Nanobody variants against an actinomycete peptidase

The target is a peptidase from Actinomycetes, possibly a single domain of it: MLLADERARFNRRVINRIVRPLSGRVAMWSLIEHLGRRSGTVYRTPVTMFRVADGVAILLPYGEDRDWVRNLFAARGGRAVMNGETFEVTDPRIVPTAEVVPRLGRPWRAVVGRLRTPSALVLRRTD

The starting nanobody, numbered sequentially along its chain, is: EVQLVESGGGVVQPGGSLRLSCVASRIDYRLEIVAWYRQTPGNQRDWLATITRVGHTVYADSVKGRFTVSRDNAKNTVYLQMNSLRPEDTALYYCRDLTYDYWGQGTLVTVSS

This is the structural model for those sequences.
């Protein structure tokens, strides 16, 4: 709990100083679409997403304890919007960030290296 | 214009089962993300369950374990299977396509001895 709050605050500072100035000039933000587990309605959350072998990985700079993460687990998936492409994703899993780092390009590898983000969310593409 | 059409409502005894169906009024419209609601007189519509085009589902706590939402994309139909029905399940049941906010007119379910 306490470490997670400190980690989220630190990562938010890094994101605001480094990542957000870059994201405003390119379509680098992806969206994860998820069903509200209490409302049943559709929500879309901006995330940092990149491709992995059979799906996508999403960095969790604010930790795992977020409504959108819980929503994805409750529904066992959702829909991703990435680089203008929309596709279905399923079977969410929390993995150590180290499992996904080798697939990052140089700018993102540097950003992940400054973030205190021990976990990432992985989902498998189904279509 | 697209409207949704619910069917399968009726009168059933407590403990019984019903299966509701939801279709689109136009044959060329494919159902997207569909949610089921119910409404009793004088109350707001209560959300029950939602199903995506690929079959991801979420349920309200009040019906989890008793109701199952499913779909047959070949028939362009979404179903609500209602088991272990109770008198408090008596309501007007609606389906809604969340992508374009299309509603049906509702089908009445009455659970009474």

All structures and effects on binding described here come from computation, not experiment.

The starting design serves as the reference, and the first variant carries Asp28Gly, Ile33Thr, His56Ile and Leu98Gln. In CDR1, Asp28 makes no lasting contact and Ile33 rests on target Val42. His56 in CDR2 lies against target Ala75, Arg76 and Gly77, while Leu98 in CDR3 grazes target Gly40, Thr41 and Val42. The variant is a much poorer predicted binder. It cannot be placed reliably on the target, so the loss cannot be traced to one edit.

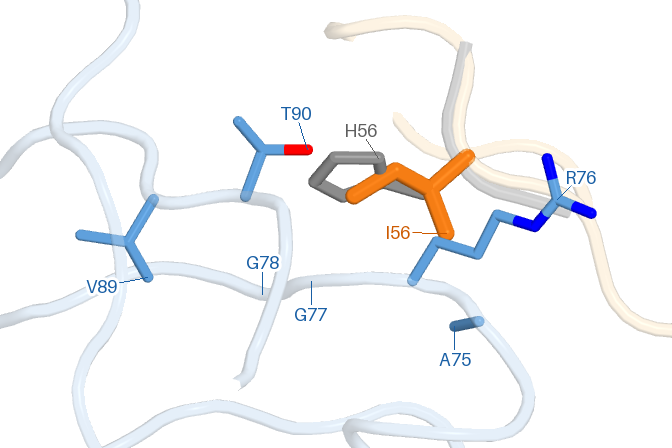
His56Ile near target Ala75 to Gly78, Val89 and Thr90, overlaid on the reference pose, with the old side chain gray, the new one orange and target residues blue. The close-ups each come from a single predicted structure, whose polar contacts are dashed; the text counts only contacts that most of the models share.

The next variant repeats Asp28Gly, Ile33Thr and Leu98Gln, now with His56Phe at the target's Ala75 to Gly77 stretch. Again the result is a much poorer predicted binder, with no dependable pose. Phenylalanine keeps a flat ring but lacks histidine's hydrogen-bonding nitrogens, which may matter beside exposed backbone, although the shared edits could also be responsible.

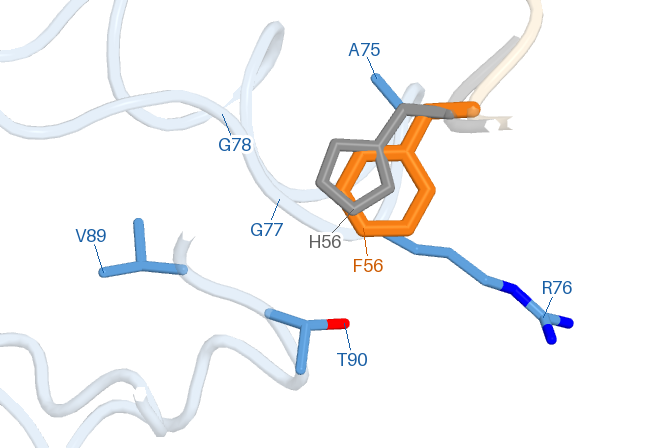
His56Phe beside target Ala75 to Gly78, Val89 and Thr90.

Thr50Val and Arg53Leu, both in CDR2, are then combined with Leu98Gln. Thr50 sits against target Leu35 and Gly40 and hydrogen-bonds to the Gly40 backbone, while Arg53 lies near the similarly charged target Arg79. This too is a far poorer predicted binder, and its placement is uncertain. Valine has threonine's shape without the hydroxyl, so a lost hydrogen bond is plausible, but Gln98 is also a suspect.

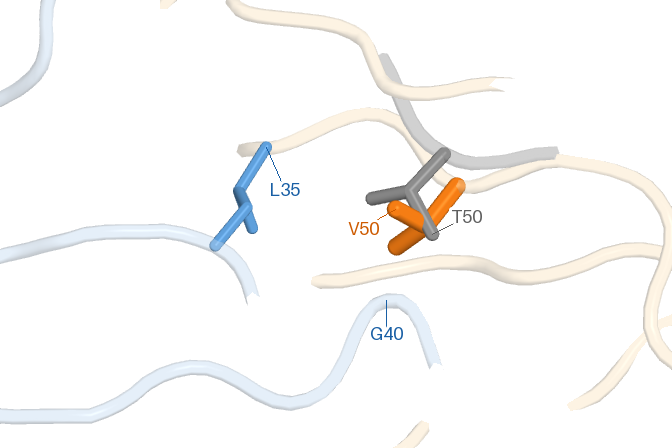
Thr50Val with target Leu35 and Gly40.

Another variant brings Glu32Arg in CDR1 together with Val54Ile and Val58Ile in CDR2. Glu32 just reaches target Arg79, Val54 leans on target Glu88, and Val58 covers target Leu35 and Ala75. The combination gives a poorer predicted binder without a trustworthy pose. Arg32 may be repelled by target Arg79, or the larger isoleucines may crowd sites that valine already fills.

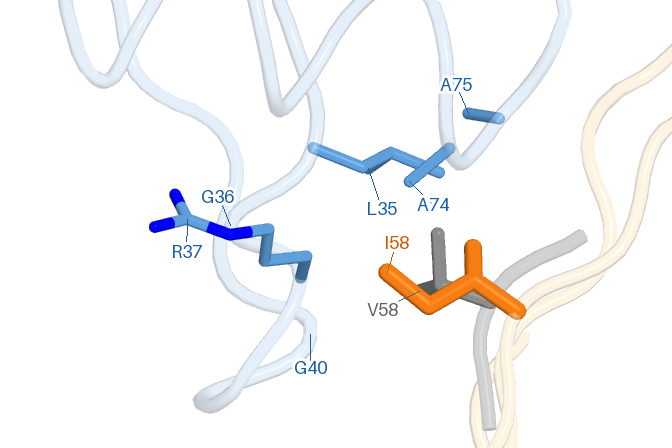
Val58Ile among target Leu35, Gly36, Arg37, Gly40, Ala74 and Ala75.

Ile33Pro, Thr50Ile, Arg53Asn and Leu98Tyr come next, changing the binder residues that face target Val42, Leu35 and Gly40, Arg79, and the Gly40 to Val42 segment, respectively. They make a much poorer predicted binder. No reliable complex emerges; the hydroxyl at binder position 50 is gone again, and proline might also distort the CDR1 backbone.

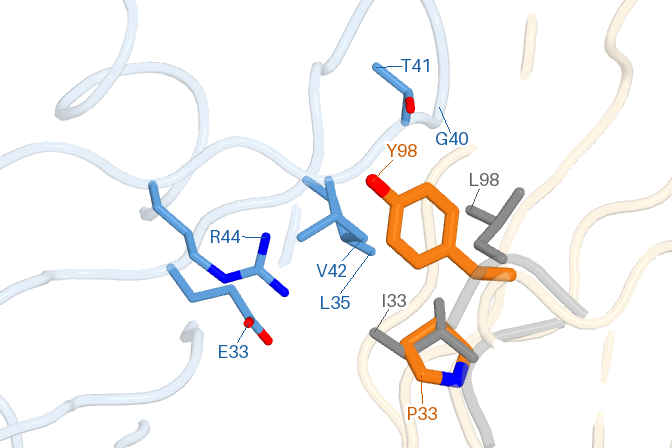
Leu98Tyr and Ile33Pro overlaid on the reference pose, near target Glu33, Leu35, Gly40 to Val42 and Arg44.

Tyr59Gln alone replaces a CDR2 residue that only brushes target Arg37. The variant is neither a better nor a poorer predicted binder, and the reference stays. Gln59 makes the same marginal contact, suggesting that the ring contributes little at this edge.

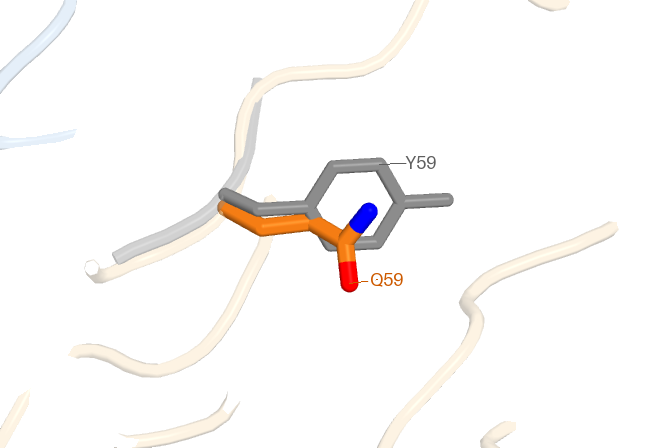
Tyr59Gln, with no target residue close enough to be drawn.

Leu98Phe changes the CDR3 side chain that skims target Gly40 to Val42. As a predicted binder it is about level with the reference, and the edit is not kept. Phe98 rests more fully on target Thr41 and Val42, and binder Arg53 is no longer close to target Arg79. Both look helpful, so the contacts do not explain the lack of gain.

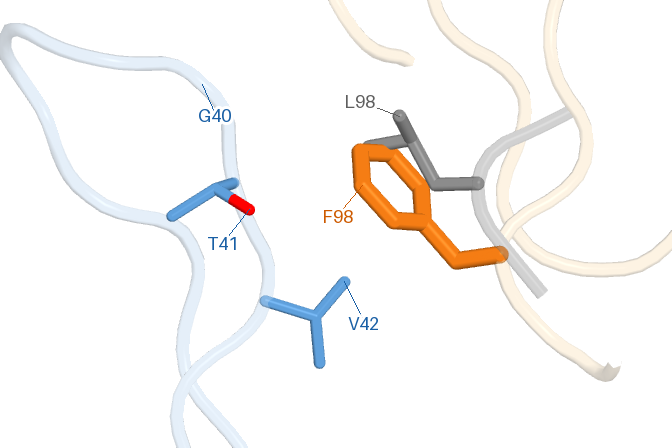
Leu98Phe against target Gly40, Thr41 and Val42.

With His56Arg, the ring lying along target Ala75 to Gly77 gives way to a long, charged side chain. This variant is a better predicted binder and becomes the reference. Arg56 runs over target Ala75, Gly77 and Gly78, hydrogen-bonds to the backbone of Ala75 and Val89, and forms a salt bridge with Glu88. The likely reason is that the target's small residues leave its backbone accessible, and arginine can donate hydrogen bonds to those carbonyls while reaching the nearby acid.

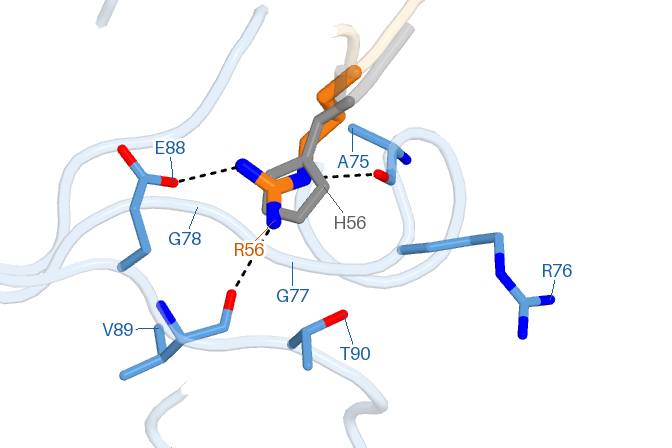
His56Arg with target Ala75 to Gly78 and Glu88 to Thr90.

Arg56Ser then shortens the side chain that holds target Glu88 and the Ala75 and Val89 backbone. A far poorer predicted binder results, with no well-defined pose. Serine is polar but presumably too short to span the site. Since it is the only edit, binder position 56 appears central to the interface.

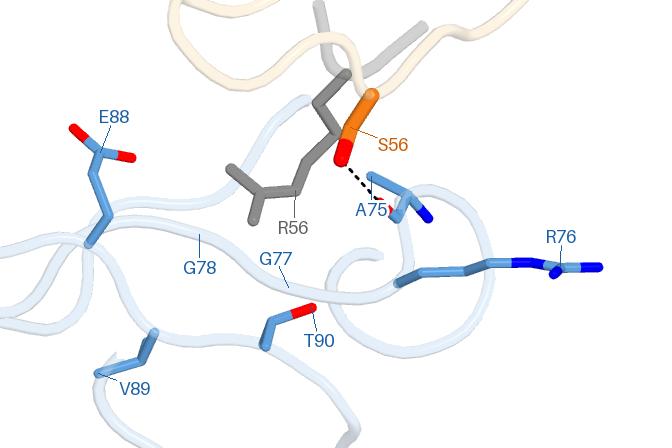
Arg56Ser with target Ala75 to Gly78 and Glu88 to Thr90.

Three edits follow together: Thr52Ser, Tyr59Thr and Leu98Ile. Thr52 in CDR2 lies on target Leu35, whereas Tyr59 and Leu98 make only glancing contact with target Arg37 and Gly40 to Val42, respectively. The variant is a better predicted binder, and all three edits enter the reference. Ser52 draws back from target Leu35, and the other two contacts stay light. The notable change is at the unedited binder Arg53, which now forms a salt bridge with target Glu33 and lies against Arg79. A small repositioning of CDR2 may allow this, but no single edit can be credited.

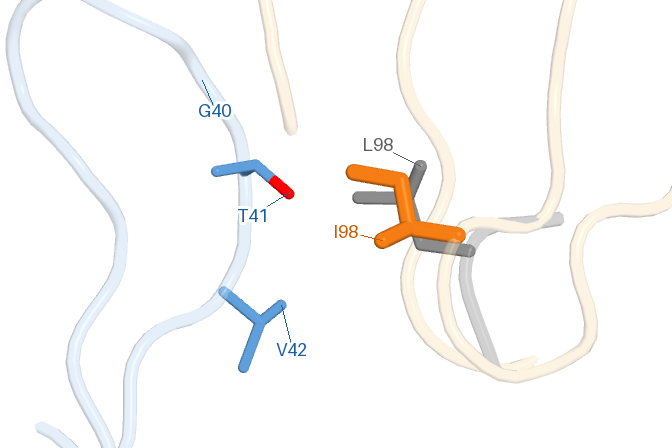
Leu98Ile beside target Gly40, Thr41 and Val42.

The following variant combines Asp28Gly, Thr57Tyr, Thr99Glu and Tyr100Gly. Only Thr57, in CDR2, has any consistent contact, a faint one with target Ala74 and Ala75. Together the edits yield a better predicted binder, which takes over as the reference. Glu99 in CDR3 forms a salt bridge with target Arg44, Tyr57 adds a light touch on target Leu35, and binder Val58 gains contact with target Ala74. Neither glycine engages the target. The new charge pair suits this arginine-rich surface and is a plausible contributor, though it is not tested alone.

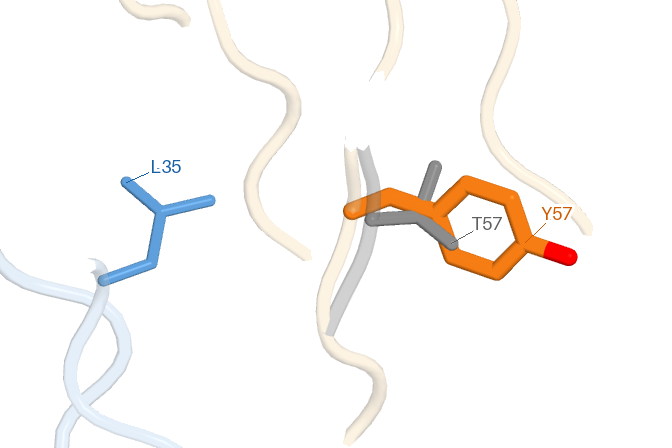
Thr57Tyr near target Leu35.

Ile33Met, Ala35Tyr, Thr50Val and Arg56Thr are tried next. Binder Ile33 now touches both target Leu35 and Val42, and binder Ala35 has no stable contact. Thr50 holds the target's Gly40 backbone, and Arg56 its Glu88 and Val89 backbone. This is a much poorer predicted binder that cannot be positioned with confidence. Removing both polar anchors is a likely cause, though the two CDR1 edits may add to it.

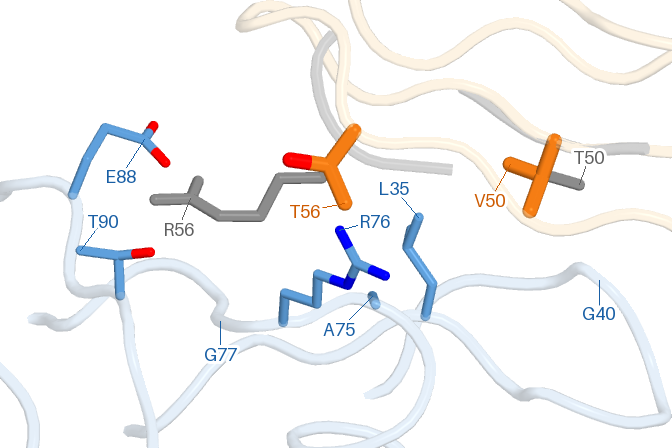
Arg56Thr and Thr50Val overlaid on the reference pose, with target Leu35, Gly40, Ala75 to Gly77, Glu88 and Thr90.

Thr50Ser removes just a methyl group from the residue contacting target Leu35 and Gly40. The variant is an essentially equivalent predicted binder, and the reference keeps Thr50. Ser50 loses target Leu35 but retains the contact and backbone hydrogen bond with Gly40. Set beside the valine and isoleucine variants, this suggests that the hydroxyl matters more than the methyl.

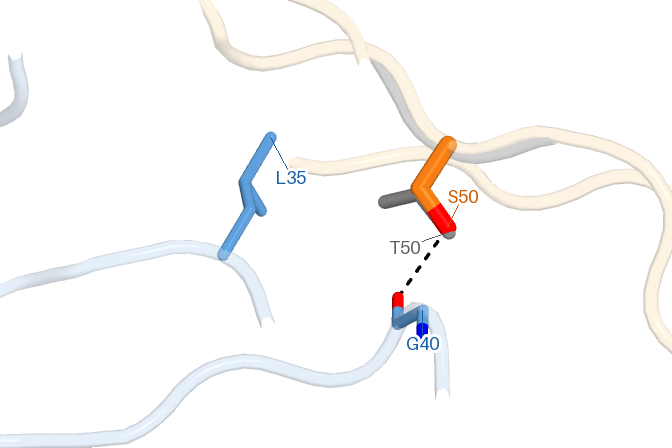
Thr50Ser with target Leu35 and Gly40.

Arg53Ala, Tyr57Val and Glu99Asp each shorten a side chain. Arg53 pairs with target Glu33 while sitting near target Arg44 and against Arg79, Tyr57 grazes target Leu35, Ala74 and Ala75, and Glu99 pairs with target Arg44. The outcome is a poorer predicted binder. Asp99 keeps its salt bridge, but Ala53 loses touch with the target and Val57 no longer reaches Leu35. Binder Arg56 trades target Ala75 for Gly78, and binder Val58 lets go of target Ala74. The cost therefore seems more likely to arise in CDR2 than from the shorter acid.

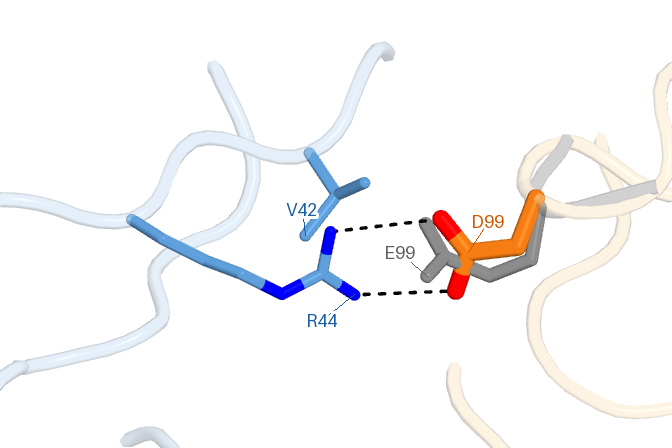
Glu99Asp with target Val42 and Arg44.

Ile98Pro alters the CDR3 residue in light contact with target Gly40 to Val42. On its own it makes a poorer predicted binder. Pro98 grazes only target Val42, binder Glu99 comes close to the likewise negative target Glu33, and framework Trp47 loses target Arg37. Since leucine, isoleucine and phenylalanine are all tolerated here, proline's constrained backbone probably shifts the loop and its neighbours.

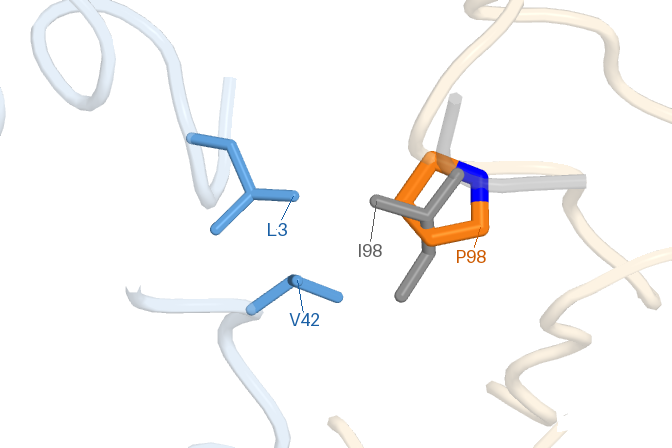
Ile98Pro near target Leu3 and Val42, with the previous binder overlaid on the new pose.

Thr50Ser, Arg56Ser and Ile98Glu then change the contacts with target Leu35 and Gly40, the Glu88 site, and Gly40 to Val42, respectively. The variant is a far poorer predicted binder and finds no convincing pose. Given the earlier single edits, Ser56 could account for this and Ser50 probably does not; the effect of Glu98 remains unresolved.

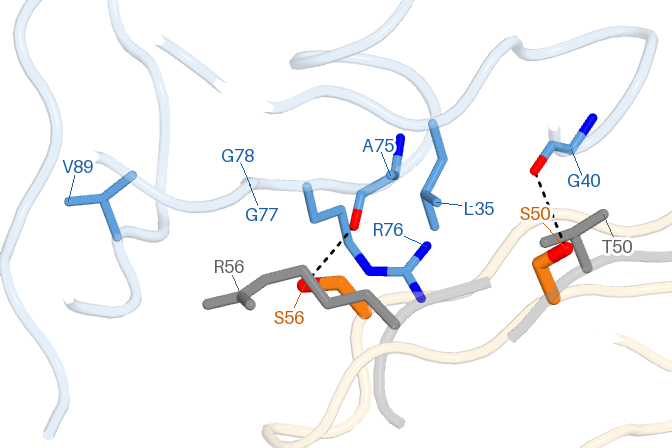
Arg56Ser and Thr50Ser with target Leu35, Gly40, Ala75 to Gly78 and Val89.

Thr50Val returns alongside Arg53His and Glu99Trp, replacing the binder's partners for the target's Gly40 backbone, Glu33 and Arg44. These edits also produce a much poorer predicted binder, whose position on the target is unclear. Both salt bridges are presumably lost. Every variant without a hydroxyl at binder position 50 has fared this way, although always with other edits present.

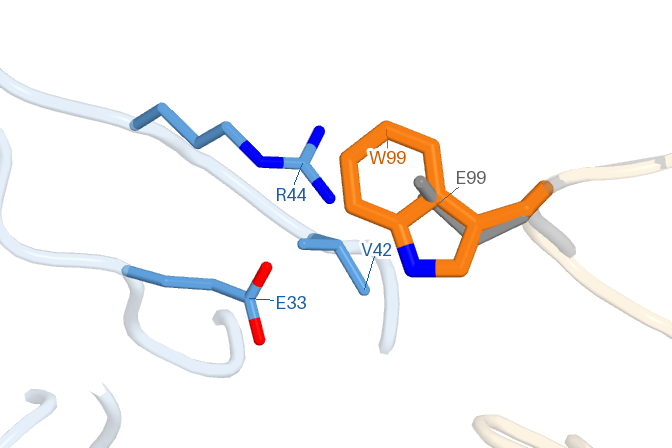
Glu99Trp overlaid on the reference pose, with target Glu33, Val42 and Arg44.

Arg56Leu, Tyr57Met and Ile98Phe replace the arginine bound to target Glu88 and the Val89 backbone, the tyrosine brushing target Leu35, Ala74 and Ala75, and the isoleucine over target Gly40 to Val42. The result is a far poorer predicted binder. Leu56 contacts target Arg76, Gly77 and Thr90 but makes no polar bonds, Met57 grazes the two alanines, and Phe98 covers target Thr41 and Val42. Binder Arg53 loses its contacts, including the bridge to target Glu33, while binder Glu32 pairs with target Arg79. Nonpolar contact at position 56 apparently cannot replace hydrogen bonding, though the other edits may share in the loss.

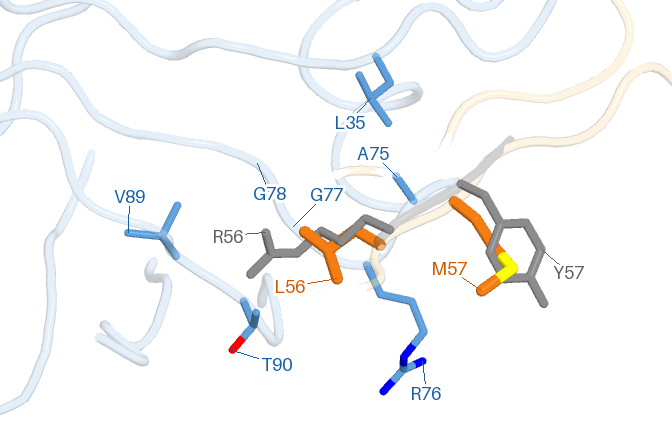
Arg56Leu and Tyr57Met with target Leu35, Ala75 to Gly78, Val89 and Thr90.

Gly28Asp, Ile33Thr, Arg56His and Glu99Leu make up another variant. Gly28 has no lasting contact, Ile33 rests on target Leu35 and Val42, Arg56 binds target Glu88 and the Val89 backbone, and Glu99 pairs with target Arg44. It is a comparable predicted binder, so the reference stands. Asp28 and Leu99 do not engage the target, and Thr33 keeps only Val42. His56 lies along target Ala75 to Gly78 and hydrogen-bonds to the Gly78 backbone and to Thr90. Binder Arg53 again disengages as binder Glu32 pairs with target Arg79. This alternative polar network seems to offset the lost salt bridges. It also suggests that Ile33Thr was not the main problem in the earliest variants.

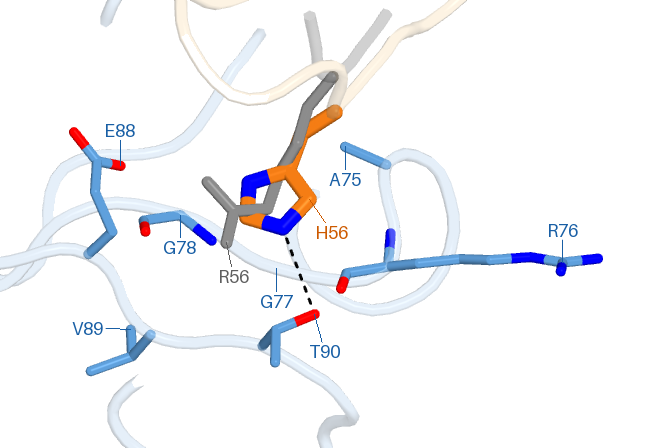
Arg56His with target Ala75 to Gly78 and Glu88 to Thr90.

The best design carries Asp28Gly, Thr52Ser, His56Arg, Thr57Tyr, Tyr59Thr, Leu98Ile, Thr99Glu and Tyr100Gly. It is a far better predicted binder than the starting nanobody, with a confidently modelled interface.

Its sequence is: EVQLVESGGGVVQPGGSLRLSCVASRIGYRLEIVAWYRQTPGNQRDWLATISRVGRYVTADSVKGRFTVSRDNAKNTVYLQMNSLRPEDTALYYCRDIEGDYWGQGTLVTVSS

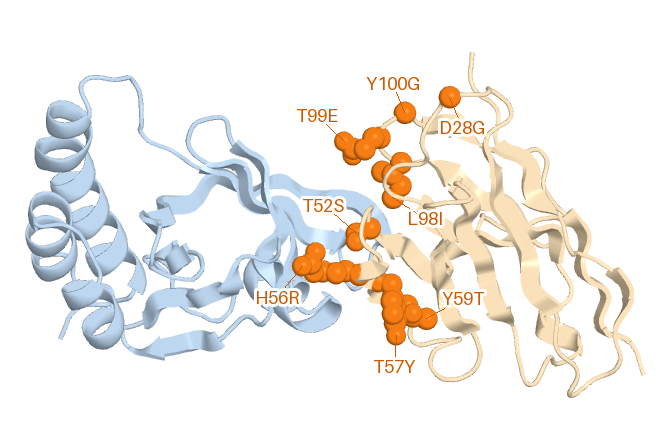
The whole final complex, with the target pale blue, the binder pale orange and side chains that differ from the start as orange spheres.

Against this target, the predictions favor a binder anchored through CDR2. Position 56 needs a side chain that can reach and hydrogen-bond within the site formed by target Ala75 to Gly78 and Glu88 to Thr90. Arginine does best in the direct comparison, and histidine also serves. Position 50 appears to need a small hydroxyl side chain, threonine or serine, for the target's Gly40 backbone. Binder Arg53 and an acid at position 99 complement target Glu33 and Arg44, although a network using binder His56 and Glu32 does about as well.

Around these polar contacts, the modelled interface retains binder Trp47 over target Arg37 to Gly40, Ile33 on target Leu35 and Val42, Val54 against target Glu88, and Val58 on target Leu35, Arg37, Ala74 and Ala75. Position 98 accepts leucine, isoleucine or phenylalanine, and position 59 is permissive. The predictions argue most directly against serine at 56 and proline at 98. On the weaker evidence of combined edits, they also disfavor threonine or nonpolar residues at 56, valine or isoleucine at 50, and glutamine or glutamate at 98.